Engineer: The target is a TetR family transcriptional regulator from Actinomycetes.

Target sequence: MPLRKSRIEEIGEESRRRIMDAAEELFAEKGFSRTSFVDVAERSGISRGSIPWHFANKDGLLIAVVERAVDQLMPPGSIAASGPGGVREVFDRLKEWMRGPTAGVLYMLLTEAISSDSPVHTHYVEFFRTRRKAAGYAISSATGSPRRSNADREALDLLLTVVNGAVFGIGLQYQLDPALDLDACMETLARLTEAALGIGPIPAPKSDPQGHR

Starting nanobody, numbered sequentially along the chain: QVQLQESGGGLVQAGGSLRLSCAASGRSISSYAAGWFRQAPGKEREFVAAISPSGGLTYDADSVKGRFAISRDNAKNTVYLQMNSLKPEDTAVYYCAASFFGPGSFRLSNVAYWGQGTQVTVSS

Predicted starting complex, target first:
Amino acid sequence: MPLRKSRIEEIGEESRRRIMDAAEELFAEKGFSRTSFVDVAERSGISRGSIPWHFANKDGLLIAVVERAVDQLMPPGSIAASGPGGVREVFDRLKEWMRGPTAGVLYMLLTEAISSDSPVHTHYVEFFRTRRKAAGYAISSATGSPRRSNADREALDLLLTVVNGAVFGIGLQYQLDPALDLDACMETLARLTEAALGIGPIPAPKSDPQGHR
Amino acid sequence: QVQLQESGGGLVQAGGSLRLSCAASGRSISSYAAGWFRQAPGKEREFVAAISPSGGLTYDADSVKGRFAISRDNAKNTVYLQMNSLKPEDTAVYYCAASFFGPGSFRLSNVAYWGQGTQVTVSS
Repeated sequence: MPLRKSRIEEIGEESRRRIMDAAEELFAEKGFSRTSFVDVAERSGISRGSIPWHFANKDGLLIAVVERAVDQLMPPGSIAASGPGGVREVFDRLKEWMRGPTAGVLYMLLTEAISSDSPVHTHYVEFFRTRRKAAGYAISSATGSPRRSNADREALDLLLTVVNGAVFGIGLQYQLDPALDLDACMETLARLTEAALGIGPIPAPKSDPQGHR
Repeated sequence: QVQLQESGGGLVQAGGSLRLSCAASGRSISSYAAGWFRQAPGKEREFVAAISPSGGLTYDADSVKGRFAISRDNAKNTVYLQMNSLKPEDTAVYYCAASFFGPGSFRLSNVAYWGQGTQVTVSS
């Protein structure tokens, strides 16, 4: 019965989304450790008995909230569809996300996953490692750099690690102090990144006819 | 780490019954959803049934609904699959699985721990 199955899926998807929205708010307000399924039930309006249908435990709920937050940052196909302008579009999307309600949740939830004793630690290491590789591939495609030595690939990986660190740090500073000029910080980082990748505005014409090619 | 060990597989005639067991060791499985997948030769591994940590919520694949029943005994750290009215199409290796997600989202990509598998063969 396709129609009945489709309607059941729609109801389940709505309940799942309401639970995740409630959890995201509660995690932002009081953190992962202090949030319970009782809290989530009260905030979401979904019965406590129904939450286990979607999430076996609080770790599963944490995983889903973090993965949704990351997917909102980088929707499928967004970088590849942008061509050479894709790097700039990613930075514009990051600025929008940093101003939104989910950024603070991501920073708080990642600190919970850092402990090697956490049962979800390995899951997040692999999740973020995979996402970093996908971003690197998309940036390589957008820059039109089809031939890379092993050294060039390694240098790109290091550059992306540094850029991701800078993005993370700018976002953290903005969460702490919303008076930070986020537009100026992100524009500066975007220019540095484009310069390091060998893309960006057409350089000024050379004035030295001797040239050092 | 959670380790899962299946038992109870074997050869049975069509219309017969089998009960699979999945014993967990290492850590308690009581905080995880548990379930069963199966894989027939030449086919992809498919979902069969899942059960919430408390045992109060279950979900069965349409192909086994009404014939298979999943249950669990958290005191014994064990999950069961009662298989009735077996058909030749049920012939497969059956795998026990545990997940951070509930029975409504029990998918291959969401499995945290797998068992080794047990063969079920249904003759006509």

Analyst: All structures and binding changes here come from computational prediction, not from laboratory measurement.

Engineer: Does p.Leu57Gly, in CDR2, push the binder's affinity up or down?

Analyst: Down, according to the prediction. Leu57 rests against the target's Pro52 and Trp53, while glycine keeps no steady contact with the target. Removing the side chain probably uncovers a hydrophobic patch that leucine shields. The starting design remains the parent sequence, the best so far.

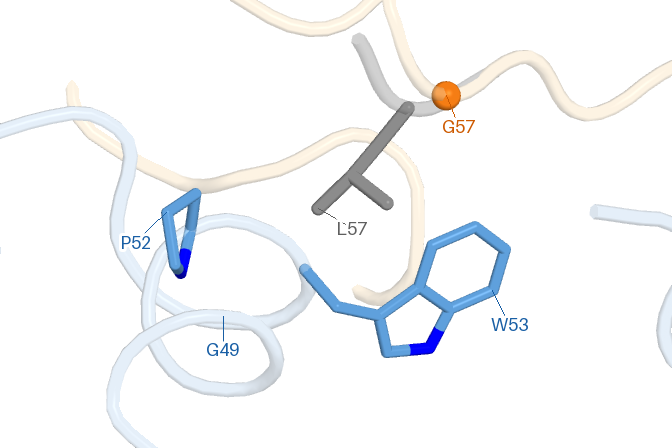
The p.Leu57Gly substitution near target Gly49, Pro52 and Trp53, with the old side chain gray, the new one orange and target residues blue. Only one of the repeated predictions is pictured each time, with dashes for its possible hydrogen bonds; some don't hold up in repeat predictions, and the text doesn't count them.

Engineer: Is p.Phe101Tyr, in CDR3, bad news for binding?

Analyst: Yes, it is predicted to be very bad news. Phe101 nestles against the target's Phe55, Gly60 and Ile63, but the tyrosine design cannot be placed reliably on the target. Tyrosine adds only a hydroxyl, so I infer that this site is too tight or too nonpolar for it. Phe101 stays.

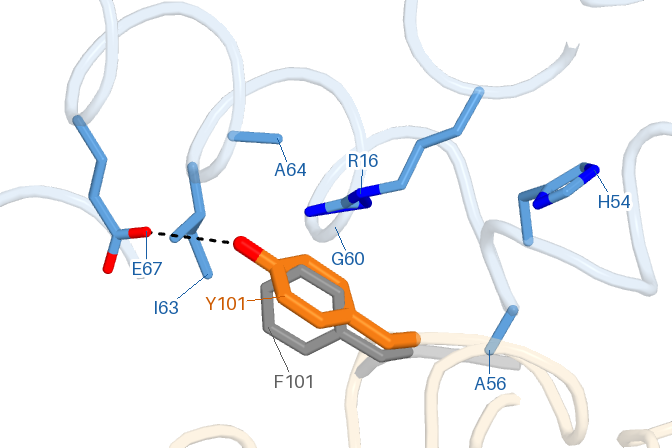
The p.Phe101Tyr substitution with target Arg16, His54, Ala56, Gly60, Ile63, Ala64 and Glu67.

Engineer: Does the p.Phe101Met design bind less well than the parent sequence?

Analyst: No, it is predicted to bind better. Methionine keeps the contacts with target Phe55, Gly60 and Ile63, and the binder's neighboring Phe100 now reaches Gly60 too. A flexible nonpolar chain may fit this space more easily than a rigid ring. This design becomes the parent sequence.

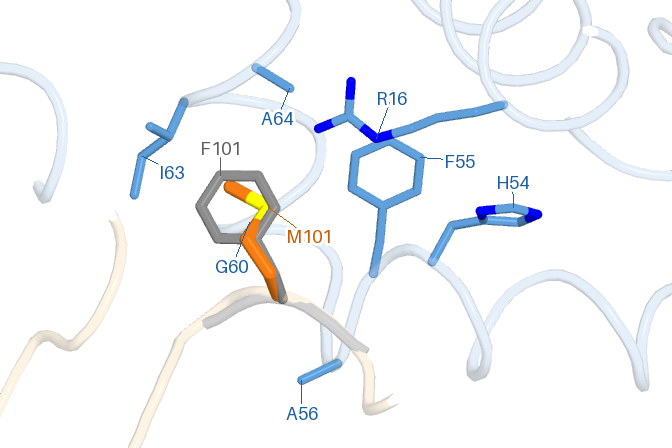
The p.Phe101Met substitution with target Arg16, His54, Phe55, Ala56, Gly60, Ile63 and Ala64.

Engineer: How does p.Phe100Thr, next door in CDR3, compare with that parent sequence?

Analyst: Its modelled binding is about the same. Phe100 makes a backbone hydrogen bond with the backbone of target Ala56 and lies against Asp59, Gly60, Ile63 and Pro119. Threonine keeps the hydrogen bond and the Asp59 contact, loses the others and picks up Asn57. The ring therefore seems dispensable, but with no clear gain Phe100 stays.

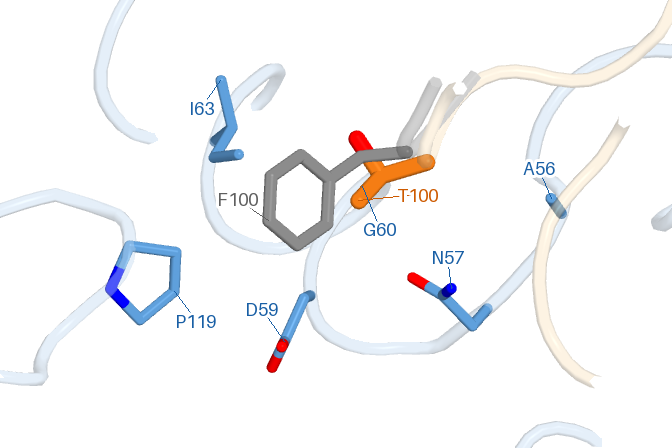
The p.Phe100Thr substitution with target Ala56, Asn57, Asp59, Gly60, Ile63 and Pro119.

Engineer: Does p.Tyr59Ala, in CDR2, make this a weaker binder?

Analyst: Not weaker; stronger, in fact, by prediction. Tyrosine and alanine both touch the target's Trp53, and with alanine the binder's Phe100 gains a contact with target Val120. Perhaps removing the bulky ring lets the nanobody settle more comfortably. The substitution joins Met101 in the new parent sequence.

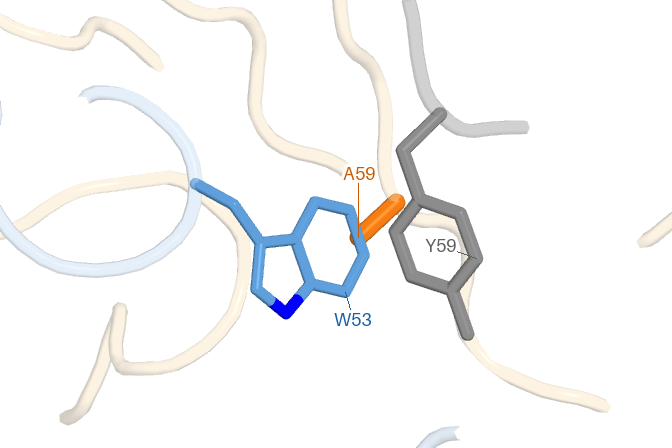
The p.Tyr59Ala substitution beside target Trp53.

Engineer: Does p.Gly104Arg, in CDR3, lose or gain affinity?

Analyst: It loses a great deal of predicted affinity. Both residues hydrogen-bond to target Trp53, backbone to backbone. Arginine also leans its side chain on Trp53, but the binder's Ala59 loses its own contact there. The long side chain may crowd that area, or the loop may need glycine's backbone freedom. Gly104 stays.

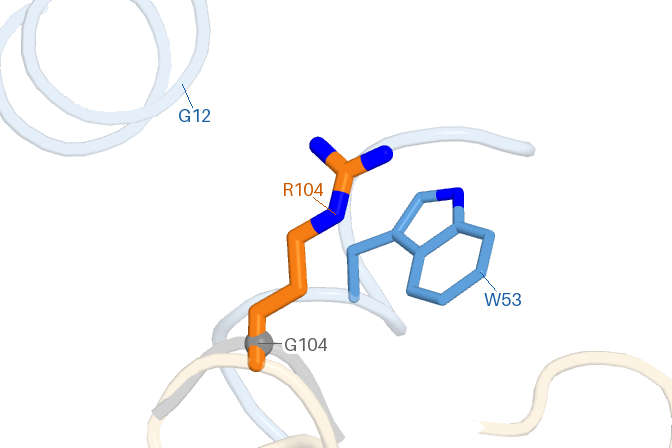
The p.Gly104Arg substitution with target Gly12 and Trp53.

Engineer: Which way does p.Ser31Arg, in CDR1, move the affinity?

Analyst: Downward, in the prediction. Arginine retains Ser31's backbone hydrogen bond to target Asn57 and adds a salt bridge with target Asp59. That looks favorable, so the contacts don't explain the loss. The charge pair may not repay the cost of immobilizing arginine and stripping away its water. The parent sequence is unchanged.

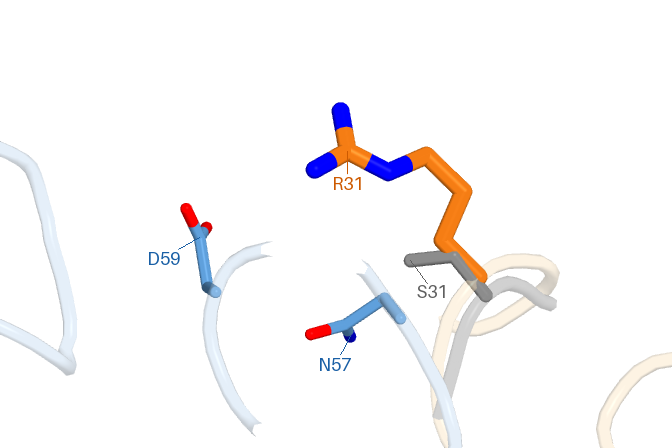
The p.Ser31Arg substitution with target Asn57 and Asp59.

Engineer: Back in CDR3, does p.Phe100Asp hurt binding?

Analyst: Yes, it is expected to. Aspartate keeps the backbone bond to target Ala56, still touches Gly60 and Ile63, and adds a hydrogen bond to Asn57. However, it loses Pro119 and Val120 and puts a negative charge close to the target's Asp59. Since neutral threonine is tolerated here, repulsion is a likelier cause than the missing ring. Phe100 stays.

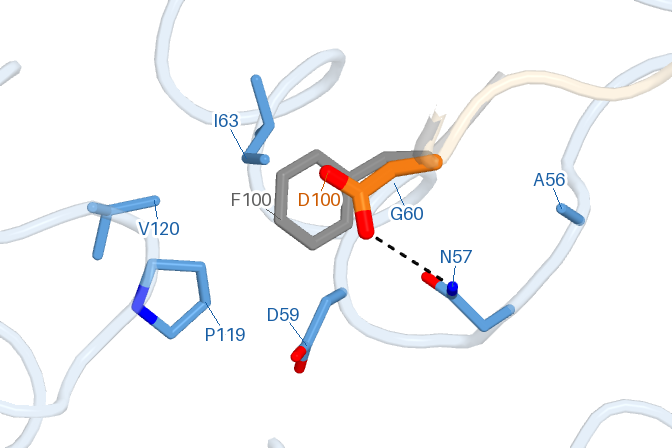
The p.Phe100Asp substitution with target Ala56, Asn57, Asp59, Gly60, Ile63, Pro119 and Val120.

Engineer: Does p.Ser31Tyr, in CDR1, bind less well than the parent sequence?

Analyst: No, about as well, as modelled. The backbone bond to target Asn57 persists, and tyrosine also lies against Asn57 and hydrogen-bonds to Asp59. Evidently a large side chain can fit here, but as with arginine, reaching Asp59 brings no clear benefit. Ser31 is kept.

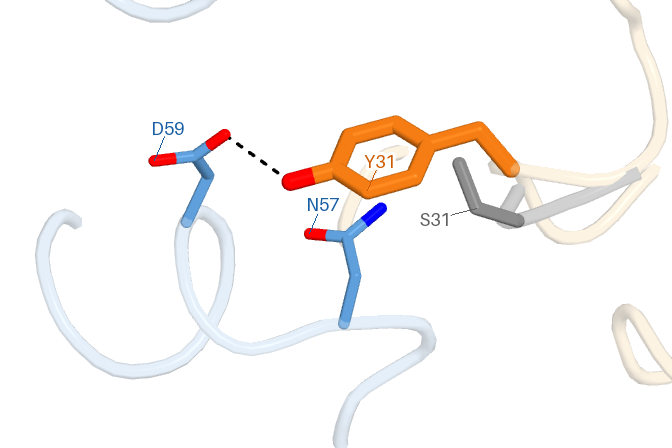
The p.Ser31Tyr substitution with target Asn57 and Asp59.

Engineer: Describe how p.Tyr113Trp, in CDR3, compares with the parent sequence.

Analyst: It is predicted to bind much as the parent sequence does. Tyr113 only grazes the target's Pro119, while the larger tryptophan makes fuller contact. Aromatic rings generally suit proline, but this contact with a target loop seems too peripheral to matter. The substitution is not carried forward.

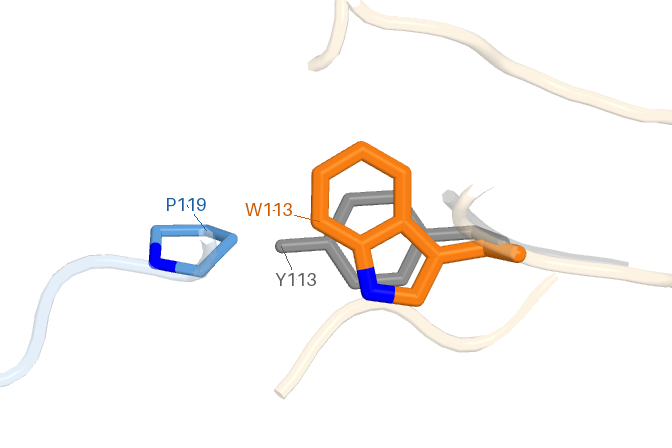
The p.Tyr113Trp substitution beside target Pro119.

Engineer: Does p.Gly102Tyr, in CDR3, weaken the binder?

Analyst: Yes, it is a far weaker binder in the prediction. Gly102 forms a backbone hydrogen bond with the backbone of target His54, and with tyrosine no trustworthy binding arrangement emerges. Such a close approach of two main chains probably leaves no room for a ring. Gly102 stays.

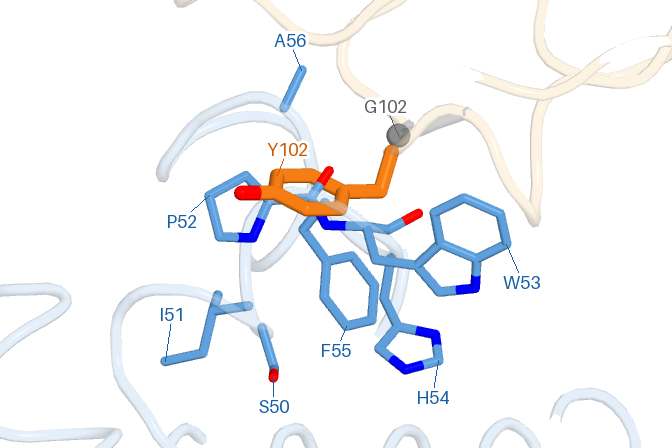
The p.Gly102Tyr design laid onto the parent sequence's pose, with target Ser50, Ile51, Pro52, Trp53, His54, Phe55 and Ala56.

Engineer: Is affinity lost or gained with p.Ser99Tyr, near the start of CDR3?

Analyst: Predicted affinity is lost, and heavily. Ser99 just brushes target Ala56, yet the tyrosine design has no dependable placement on the target. So light a contact doesn't explain the result; the ring may disturb the shape of CDR3 itself. The parent sequence stands.

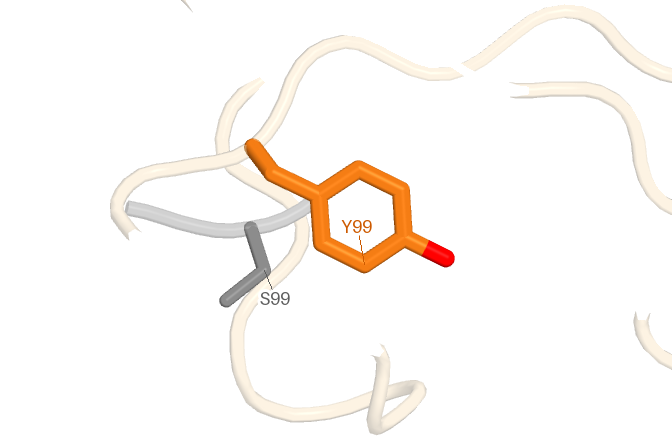
The p.Ser99Tyr substitution, with no target residue close enough to be drawn.

Engineer: Does p.Pro103Phe, also in CDR3, send affinity up or down?

Analyst: Far down, by prediction. Pro103 sits against the target's Trp53, and with phenylalanine the modelled complex becomes unreliable. Proline lies between two glycines that hydrogen-bond to the target's backbone, so its compact, rigid ring plausibly holds them in position. Pro103 is retained.

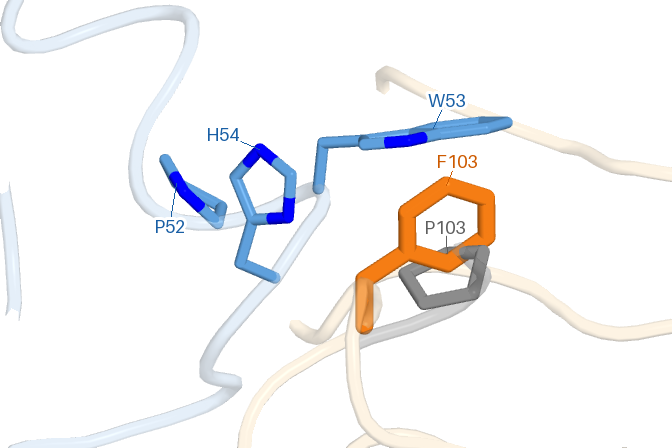
The p.Pro103Phe design laid onto the parent sequence's pose, with target Pro52, Trp53 and His54.

Engineer: Is p.Ala33Leu, in CDR1, good or bad news for binding?

Analyst: Very bad news, as computed. Ala33 makes only glancing contact with target Ala56, whereas leucine presses against both Ala56 and Trp53. Despite the added hydrophobic contact, the extra bulk may wedge the partners apart or displace nearby binder loops. Ala33 stays.

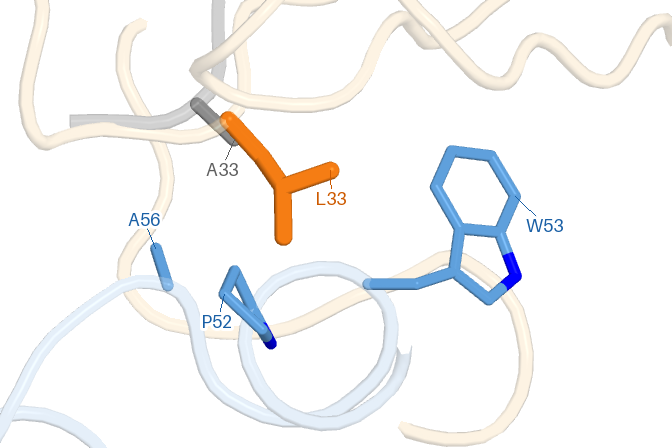
The p.Ala33Leu substitution with target Pro52, Trp53 and Ala56.

Engineer: Does p.Ala33Val bind less well than the parent sequence?

Analyst: Yes, far less well in the prediction. Valine turns alanine's faint contact with target Ala56 into a firm one, without leucine's contact with Trp53. With both larger residues faring so poorly, this position seems to have little room beyond a methyl group. The parent sequence is unchanged.

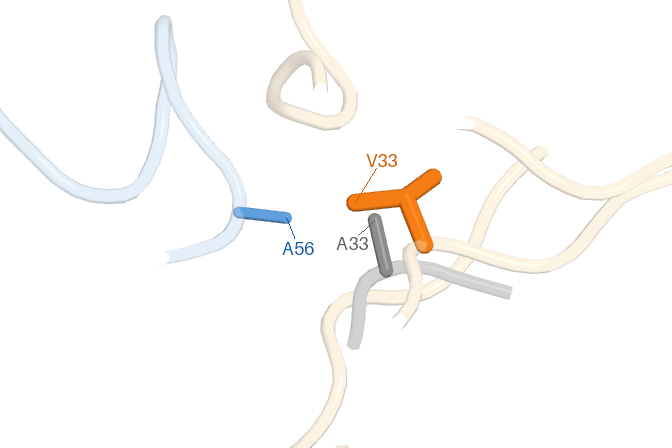
The p.Ala33Val substitution beside target Ala56.

Engineer: Which design comes out best overall?

Analyst: The one carrying p.Tyr59Ala/p.Phe101Met. It is predicted to bind far better than the starting nanobody, and its interface is modelled with confidence.

Final sequence: QVQLQESGGGLVQAGGSLRLSCAASGRSISSYAAGWFRQAPGKEREFVAAISPSGGLTADADSVKGRFAISRDNAKNTVYLQMNSLKPEDTAVYYCAASFMGPGSFRLSNVAYWGQGTQVTVSS

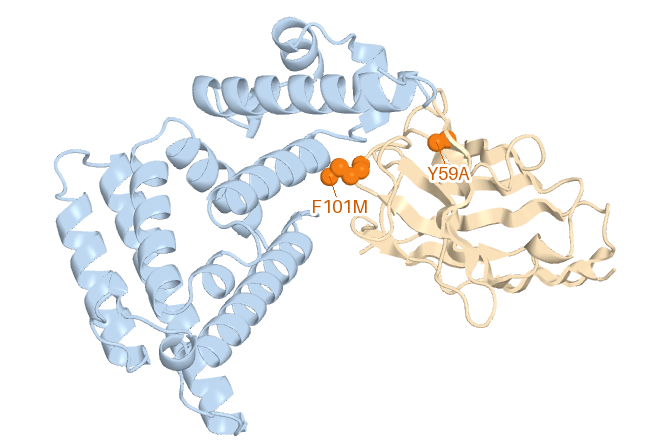
The whole final complex, with the target pale blue, the binder pale orange and the side chains that differ from the start as orange spheres.

Engineer: What does this target want from a binder?

Analyst: The predictions favor a CDR3 that follows the target's main chain closely, with binder positions 100, 102 and 104 forming backbone hydrogen bonds to target Ala56, His54 and Trp53. That argues for keeping Gly102, Pro103 and Gly104. The binder's Ser105 adds a hydrogen bond to target Arg16, and its Pro53 touches target Ala56, though neither is varied here.

For side chains, they favor flexible, nonpolar methionine at binder position 101, against target Phe55, Gly60 and Ile63. Around target Trp53, they favor the binder's hydrophobic Leu57 and small Ala59. Position 100 accepts uncharged phenylalanine or threonine, while tyrosine at 31 and tryptophan at 113 are tolerated without clear gain.

They disfavor added bulk at binder positions 33, 99 and 102 to 104, tyrosine at 101, glycine at 57, arginine at 31, and a negative charge at 100 beside target Asp59. Overall, predicted binding responds better to a comfortable fit than to larger side chains that reach for extra contacts.